The binder covers a mostly helical surface of an N-acetylmuramoyl-L-alanine amidase (family 4) from Coprothermobacter, where nonpolar side chains lie among charged ones.

Target: MWELTPDTKILSESKLTWLELQKGLKGTPMEVLAPTFVCAEKLSKVNALLLTSVAVLESGWGKSALSKRTKNLFGFQAYDRNPSGAKVFISYEEGIFFVAEYIRTRYATAGGAYYKGGTLKAMGSLWASDPQWTQKVCSVAATLRRRAQ

Starting design, a 93-residue minibinder: EDEDEDEDLSDESKREIKQVMRDALSGDPDARDFLEELLADDDDDDEEELEERLAKIVKAGSPELAKIVKAMAEAGEEAFDKFLKLLDKIKKR

A model of the two together, with the target as the first chain:
Amino acid sequence: MWELTPDTKILSESKLTWLELQKGLKGTPMEVLAPTFVCAEKLSKVNALLLTSVAVLESGWGKSALSKRTKNLFGFQAYDRNPSGAKVFISYEEGIFFVAEYIRTRYATAGGAYYKGGTLKAMGSLWASDPQWTQKVCSVAATLRRRAQ
Amino acid sequence: EDEDEDEDLSDESKREIKQVMRDALSGDPDARDFLEELLADDDDDDEEELEERLAKIVKAGSPELAKIVKAMAEAGEEAFDKFLKLLDKIKKR
């Protein structure tokens, strides 16, 4: 439910309602996006808690200047050497749907270019250079749980 | 009798979803023309037509999907949950 571990399957059901997820995001710029994360799970099968936790980590709860300017909550195509190369979306919702589908096809499906077993840990090994990235995503999920209580 | 539970997105529910979309977006000029095209249907009130149109939007990764999701969420919990069931059917196809 509210738990992520390194072994969590990327393609899985979070079992969260959008209202529960919204409570975890209350008071942040991402609060109004909880329905979108749940819809993205329906469409892509990527766990909504996973998607949300990654977006929170990568965007500083939607507060970073980069995410506000680009509507890119995931730092998608932003690199340390060229952060201006981050993909720009028309809306946050479009970005969420795009990145969820990208994660499904490239990281979570056998045959995808970045597939290494379909777990959060496997995704993290190729998604980020930070060796603590997976642990940080799991910690965000725990924070979201506490905020929704 | 229990088979009706699996097909809980009746024609009546689809008409409710369409009406919720119209009501929720009638004051949003950015969404109105798009929804009129999506919901412009004089001939058939067939569920396949709504599902077909929405499926094309989902497949294309259309920015209009984001507008639809926002509108359905603003319409309230019950309407959004029916919309989620519609999305489940689209992904099964």
């Amino acid at each position: 439910m509210w738990e992520l571990t390194p072994d969590t399957k990327i393609l899985s059901e979070s079992k969260l309602t959008w209202l529960e997820l919204q409570k975890g995001l209350k008071g942040t710029p991402m609060e109004v996006l909880a329905p979108t994360f749940v819809c993205a799970e329906k469409l892509s099968k990527v766990n909504a808690l996973l998607l949300t936790s990654v977006a929170v980590l990568e965007s500083g709860w939607g507060k970073s200047a980069l995410s506000k300017r680009t509507k890119n909550l995931f730092g998608f195509q932003a690199y340390d050497r060229n952060p201006s190369g981050a993909k720009v979306f028309i809306s946050y919702e479009e970005g969420i749907f795009f990145v969820a589908e990208y994660i499904r096809t490239r990281y979570a499906t056998a045959g995808g270019a970045y597939y290494k077993g379909g777990t959060l840990k496997a995704m993290g090994s190729l998604w980020a250079s930070d060796p603590q990235w997976t642990q940080k995503v799991c910690s965000v999920a725990a924070t979201l749980r506490r905020r929704a209580q | 009798e229990d088979e009706d539970e699996d097909e809980d997105l009746s024609d009546e529910s689809k008409r409710e979803i369409k009406q919720v979309m119209r009501d929720a977006l009638s004051g949003d000029p950015d969404a109105r023309d798009f929804l009129e095209e999506l919901l412009a249907d004089d001939d058939d009130d067939d569920e396949e037509e709504l599902e077909e149109r929405l499926a094309k939007i989902v497949k294309a990764g259309s920015p209009e999907l984001a507008k639809i999701v926002k509108a359905m969420a603003e319409a309230g919990e019950e309407a959004f949950d029916k919309f989620l069931k519609l999305l489940d059917k689209i992904k099964k196809r």

Binder helix 4 lies across the target's Pro35, Cys39, Glu93 and Phe97, while helix 5 runs from Trp18 to Lys42 and Leu43. All structures and binding outcomes here are computed predictions, not measurements. Each step edits the best design so far, called the reference, and is compared with it.

## Step 1: Positions 66, 73 and 83

Do A66Q, A73I and F83Y together make a better or a worse binder?

Result: A far worse one, by prediction. In the reference, helix 4's Ala66 and Ala73 touch the target's Glu93 and Pro35, and helix 5's Phe83 grazes its Cys39. The variant has no reliable pose. Added bulk may crowd the interface, but no single edit can be blamed.

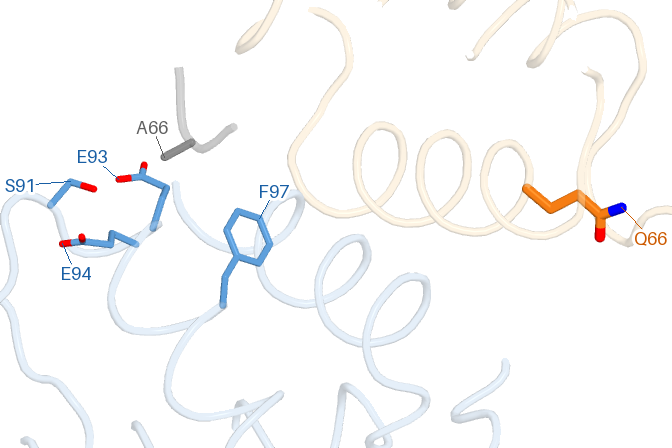
A66Q, overlaid on the earlier pose near Glu93 and Phe97, with the old side chain gray, the new one orange and target residues blue. These views use one predicted model apiece and draw its polar contacts as dashes; the text follows the consensus of the predictions, so the two can differ.

## Step 2: Position 77

E77I, in helix 5: good idea or bad idea?

Result: Neither; predicted binding holds about steady. Glu77 rests on the target's Leu19, and isoleucine reaches Trp18 as well. The extra nonpolar contact brings no clear benefit, so the reference keeps glutamate.

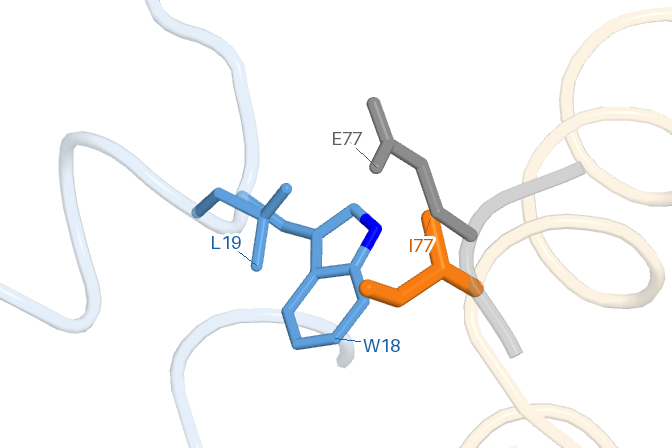
E77I beside the target's Trp18 and Leu19.

## Step 3: Position 83

Does F83I leave binding increased, decreased or unchanged?

Result: Sharply decreased, in the prediction. Phe83 only brushes the target's Cys39, yet with isoleucine no dependable pose emerges. So light a contact hardly explains this; perhaps the ring also supports the binder's own helices.

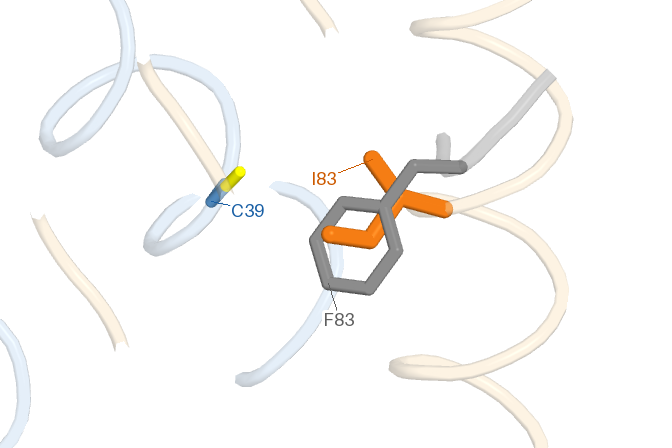
F83I near the target's Cys39.

## Step 4: Position 65

Does L65I, in helix 4, damage the interface?

Result: No, it is predicted to benefit binding. Both side chains lie against the target's Phe97. They are equal in size, so isoleucine's branch near the backbone may simply fit better. L65I joins the reference.

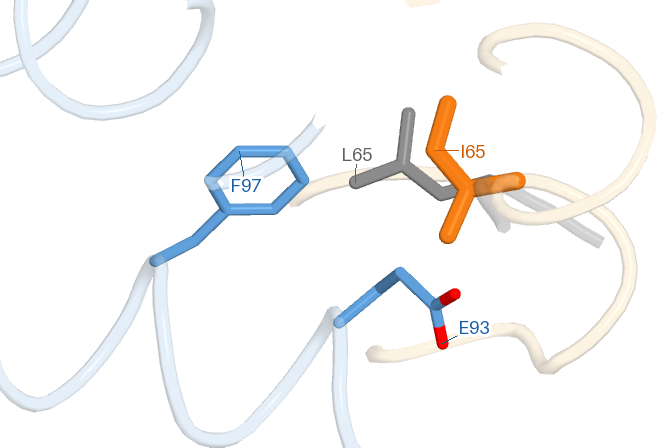
L65I near the target's Glu93 and Phe97, with the old binder overlaid on the new pose.

## Step 5: Position 80

What does F80L, in helix 5, do to the interaction?

Result: It loosens the modelled interaction. Phe80 spans the target's Trp18, Pro35 and Cys39. Leucine loses Cys39, suggesting that it is too small to cover this patch. Binder Lys91 gains contact with the target's Lys42, but the edit is dropped.

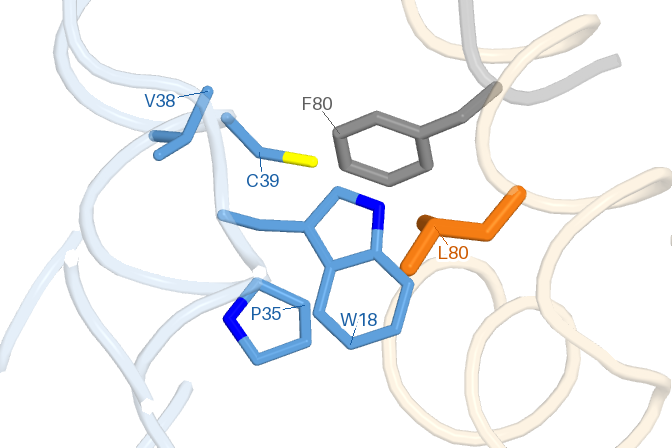
F80L among the target's Trp18, Pro35, Val38 and Cys39.

## Step 6: Position 51

Does E51I, in helix 3, make a better or a worse binder?

Result: A better one, by prediction. Neither residue steadily touches the target, so any effect is probably indirect. Elsewhere, binder Lys91 gains a salt bridge to the target's Glu101 but also nears the like-charged Arg104, leaving the cause unclear. E51I is carried forward.

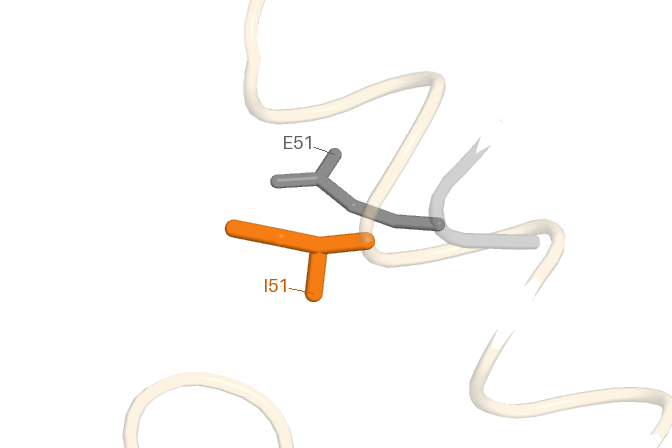
E51I, with no target residue close enough to draw.

## Step 7: Position 65

I65L, restoring leucine: good idea or bad idea?

Result: A bad idea; predicted binding drops. Either residue meets the target's Phe97, but binder Phe80 and Phe83 now lose Cys39, and Leu84 loses Val38, although Glu77 gains Leu19. The shape at position 65 seems to influence how helix 5 sits. Ile65 stays.

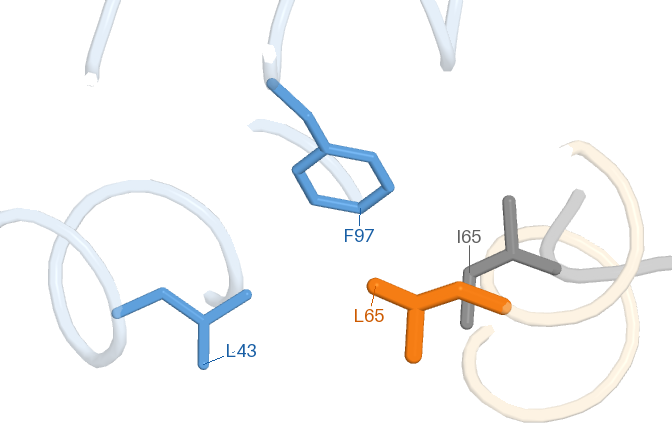
I65L near the target's Leu43 and Phe97.

## Step 8: Position 80

Is binding increased, decreased or unchanged by F80H?

Result: Greatly decreased, as modelled. Phe80 covers the target's Trp18, Pro35 and Cys39, whereas the histidine variant finds no convincing pose. A smaller, polar ring probably suits this greasy patch poorly. The reference stands.

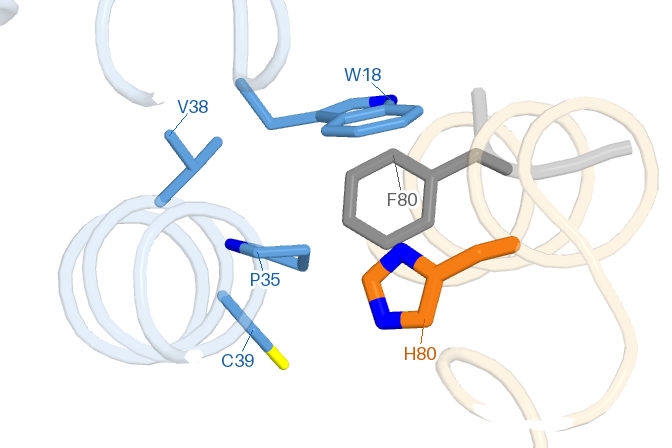
F80H beside the target's Trp18, Pro35, Val38 and Cys39.

## Step 9: Position 66

Does A66H, in helix 4, harm the interface?

Result: Yes, predicted binding suffers. Histidine touches the target's Glu93 just as alanine does, and binder Glu77 picks up Leu19. These contacts do not explain the decline, though space may be tight for a ring. Alanine stays.

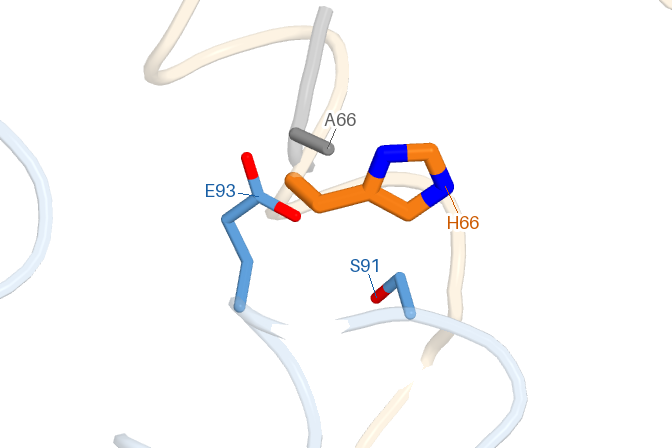
A66H near the target's Ser91 and Glu93.

## Step 10: Positions 65, 80 and 91

What do I65A, F80L and K91M together do to the interaction?

Result: They loosen it greatly in the model. Ala65 still touches the target's Phe97, but Leu80 again misses Cys39. In helix 5, Met91 lies on the target's Lys42 and Leu43, without lysine's bridge to Glu101. F80L is unfavorable alone and plausibly contributes, but the shares cannot be separated. None is kept.

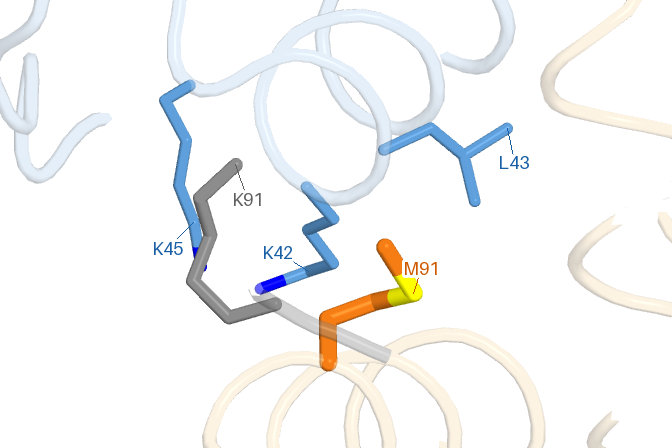
K91M near the target's Lys42, Leu43 and Lys45, with the old binder overlaid on the new pose.

## Step 11: Positions 20, 39 and 57

Do V20I, L39E and I57V make a better or a worse binder?

Result: A better one, by prediction. These positions, in binder helices 1, 2 and 3, make no steady target contact before or after. Binder Glu77 gains the target's Leu19, but it also does so in variants that fare worse, so the contacts leave this unexplained. All three enter the reference, with none credited individually.

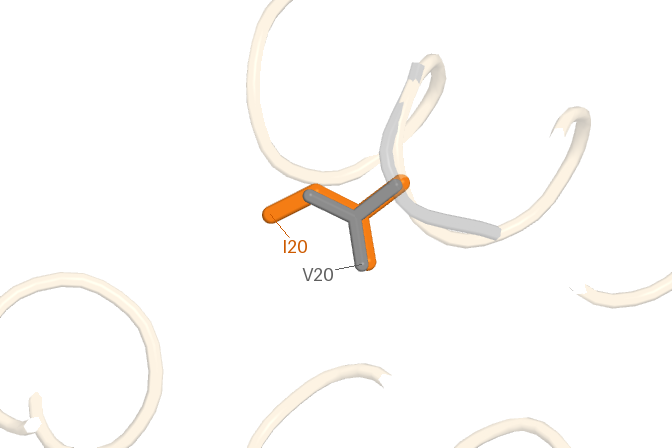
V20I, with no target residue near enough to show.

## Step 12: Position 91

K91G, near the end of helix 5: good idea or bad idea?

Result: A good idea; predicted affinity rises. Lys91 leans on the target's Leu43 and pairs with Glu101, while glycine merely skims Lys42, Leu43 and Lys45. Removing a long, positive side chain near the target's lysines may outweigh the lost salt bridge. K91G is adopted.

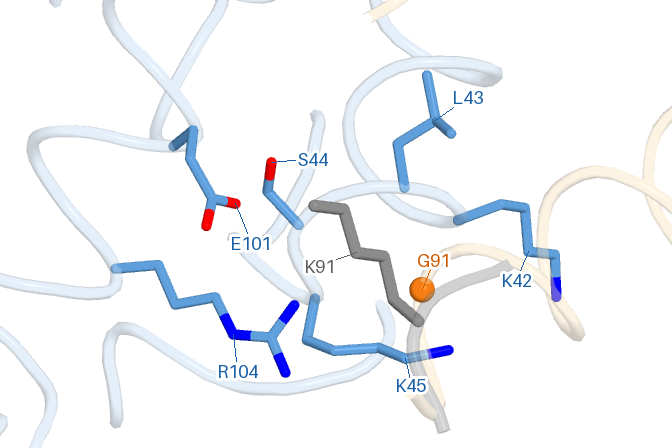
K91G near the target's Lys42, Leu43, Lys45, Glu101 and Arg104.

## Step 13: Position 73

Does A73H, in helix 4, increase binding, decrease it or leave it unchanged?

Result: It decreases predicted binding steeply. Ala73 nestles against the target's Trp18 and Pro35; histidine keeps only Pro35, and the pose shifts. Binder Ala66 and Val69 gain Phe97, while Val69 loses Pro35, Phe80 loses Val38 and Phe83 loses Cys39. The ring seems too bulky for this close approach, and alanine stays.

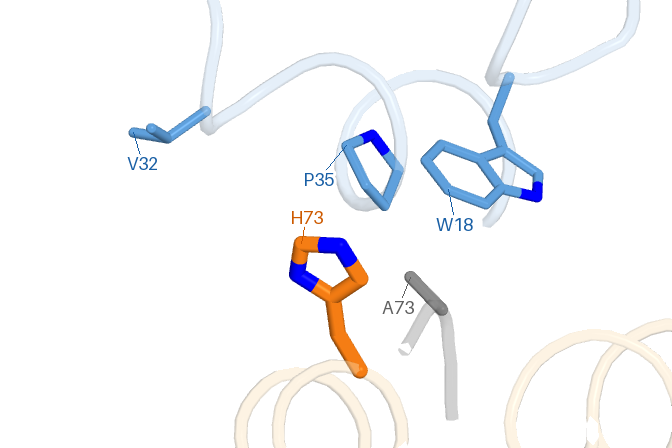
A73H beside the target's Trp18, Val32 and Pro35.

## Step 14: Positions 39, 73 and 87

Do E39L, A73H and L87I together damage the interface?

Result: Yes, severely, in the prediction. Binder position 39 remains without steady contact. His73 keeps the target's Trp18 this time, yet binder Val69, Phe80 and Phe83 suffer the same losses as in step 13. In helix 5, Ile87 trades the target's Cys39 for Lys42 while holding Leu43. A73H could account for much of the drop, leaving the other edits hard to judge. The reference stands.

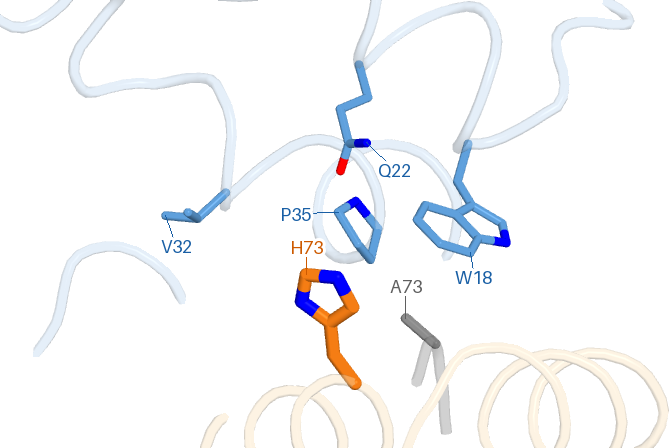
A73H near the target's Trp18, Gln22, Val32 and Pro35.

## Step 15: Position 14

What does K14L, in helix 1, do to the interaction?

Result: Nothing notable; the modelled interaction holds. Neither lysine nor leucine steadily touches the target, which fits the lack of effect. The reference keeps lysine.

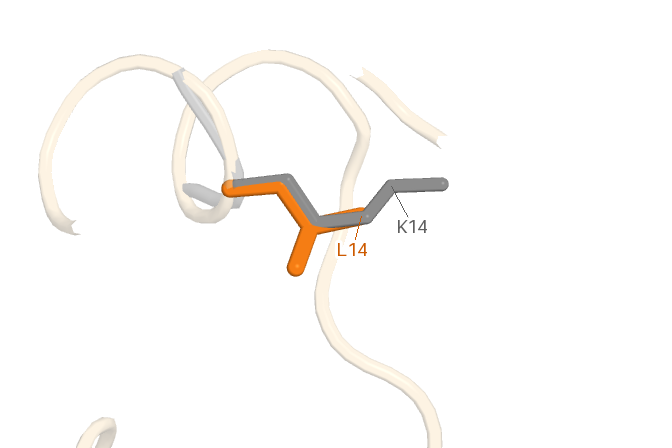
K14L, with no target residue within drawing range.

## Step 16: Positions 54, 66 and 73

Do L54F, A66P and A73D make a better or a worse binder?

Result: A much worse one, by prediction. Position 54, in helix 3, has no steady target contact either way. Pro66 still meets the target's Glu93, but Asp73 keeps only Pro35, losing Trp18, and binder Phe80 loses Val38. Proline can distort a helix and aspartate suits nonpolar surroundings poorly, though neither effect is isolated here. All three are dropped.

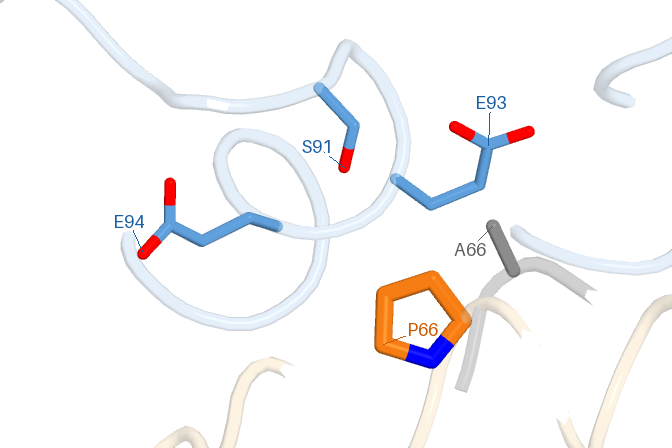
A66P near the target's Ser91, Glu93 and Glu94.

## What this target wants

The best design comes from step 12 and carries V20I, L39E, E51I, I57V, L65I and K91G. It is predicted to bind far better than the start, with a confidently modelled interface.

Final design: EDEDEDEDLSDESKREIKQIMRDALSGDPDARDFLEELEADDDDDDEEELIERLAKVVKAGSPEIAKIVKAMAEAGEEAFDKFLKLLDKIGKR

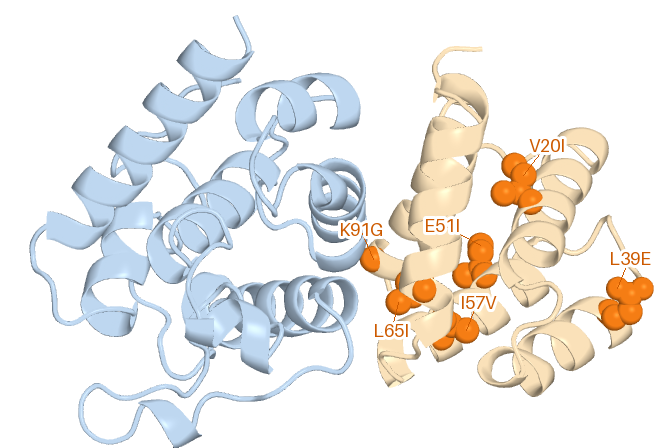
The final complex, with the target pale blue, the binder pale orange and side chains that differ from the start as orange spheres.

The predictions favor nonpolar cover from helix 5: Phe80 over the target's Trp18, Pro35, Val38 and Cys39, with Phe83 also on Cys39. On helix 4 they favor isoleucine over leucine at 65, against the target's Phe97, and small alanines at 66 and 73, facing its Glu93 and its Trp18 and Pro35. Glycine does better than lysine at 91.

Binder Val58, Val69, Leu84, Leu87 and Ile90 complete the nonpolar face along the target's Pro35 to Leu43, and Asp88 forms a salt bridge with its Lys45, though none of these is edited alone. Edits away from the interface can also improve predicted binding, for unclear reasons. The predictions argue against bulk at 66 or 73, a smaller or polar side chain at 80, and giving up the ring at 83.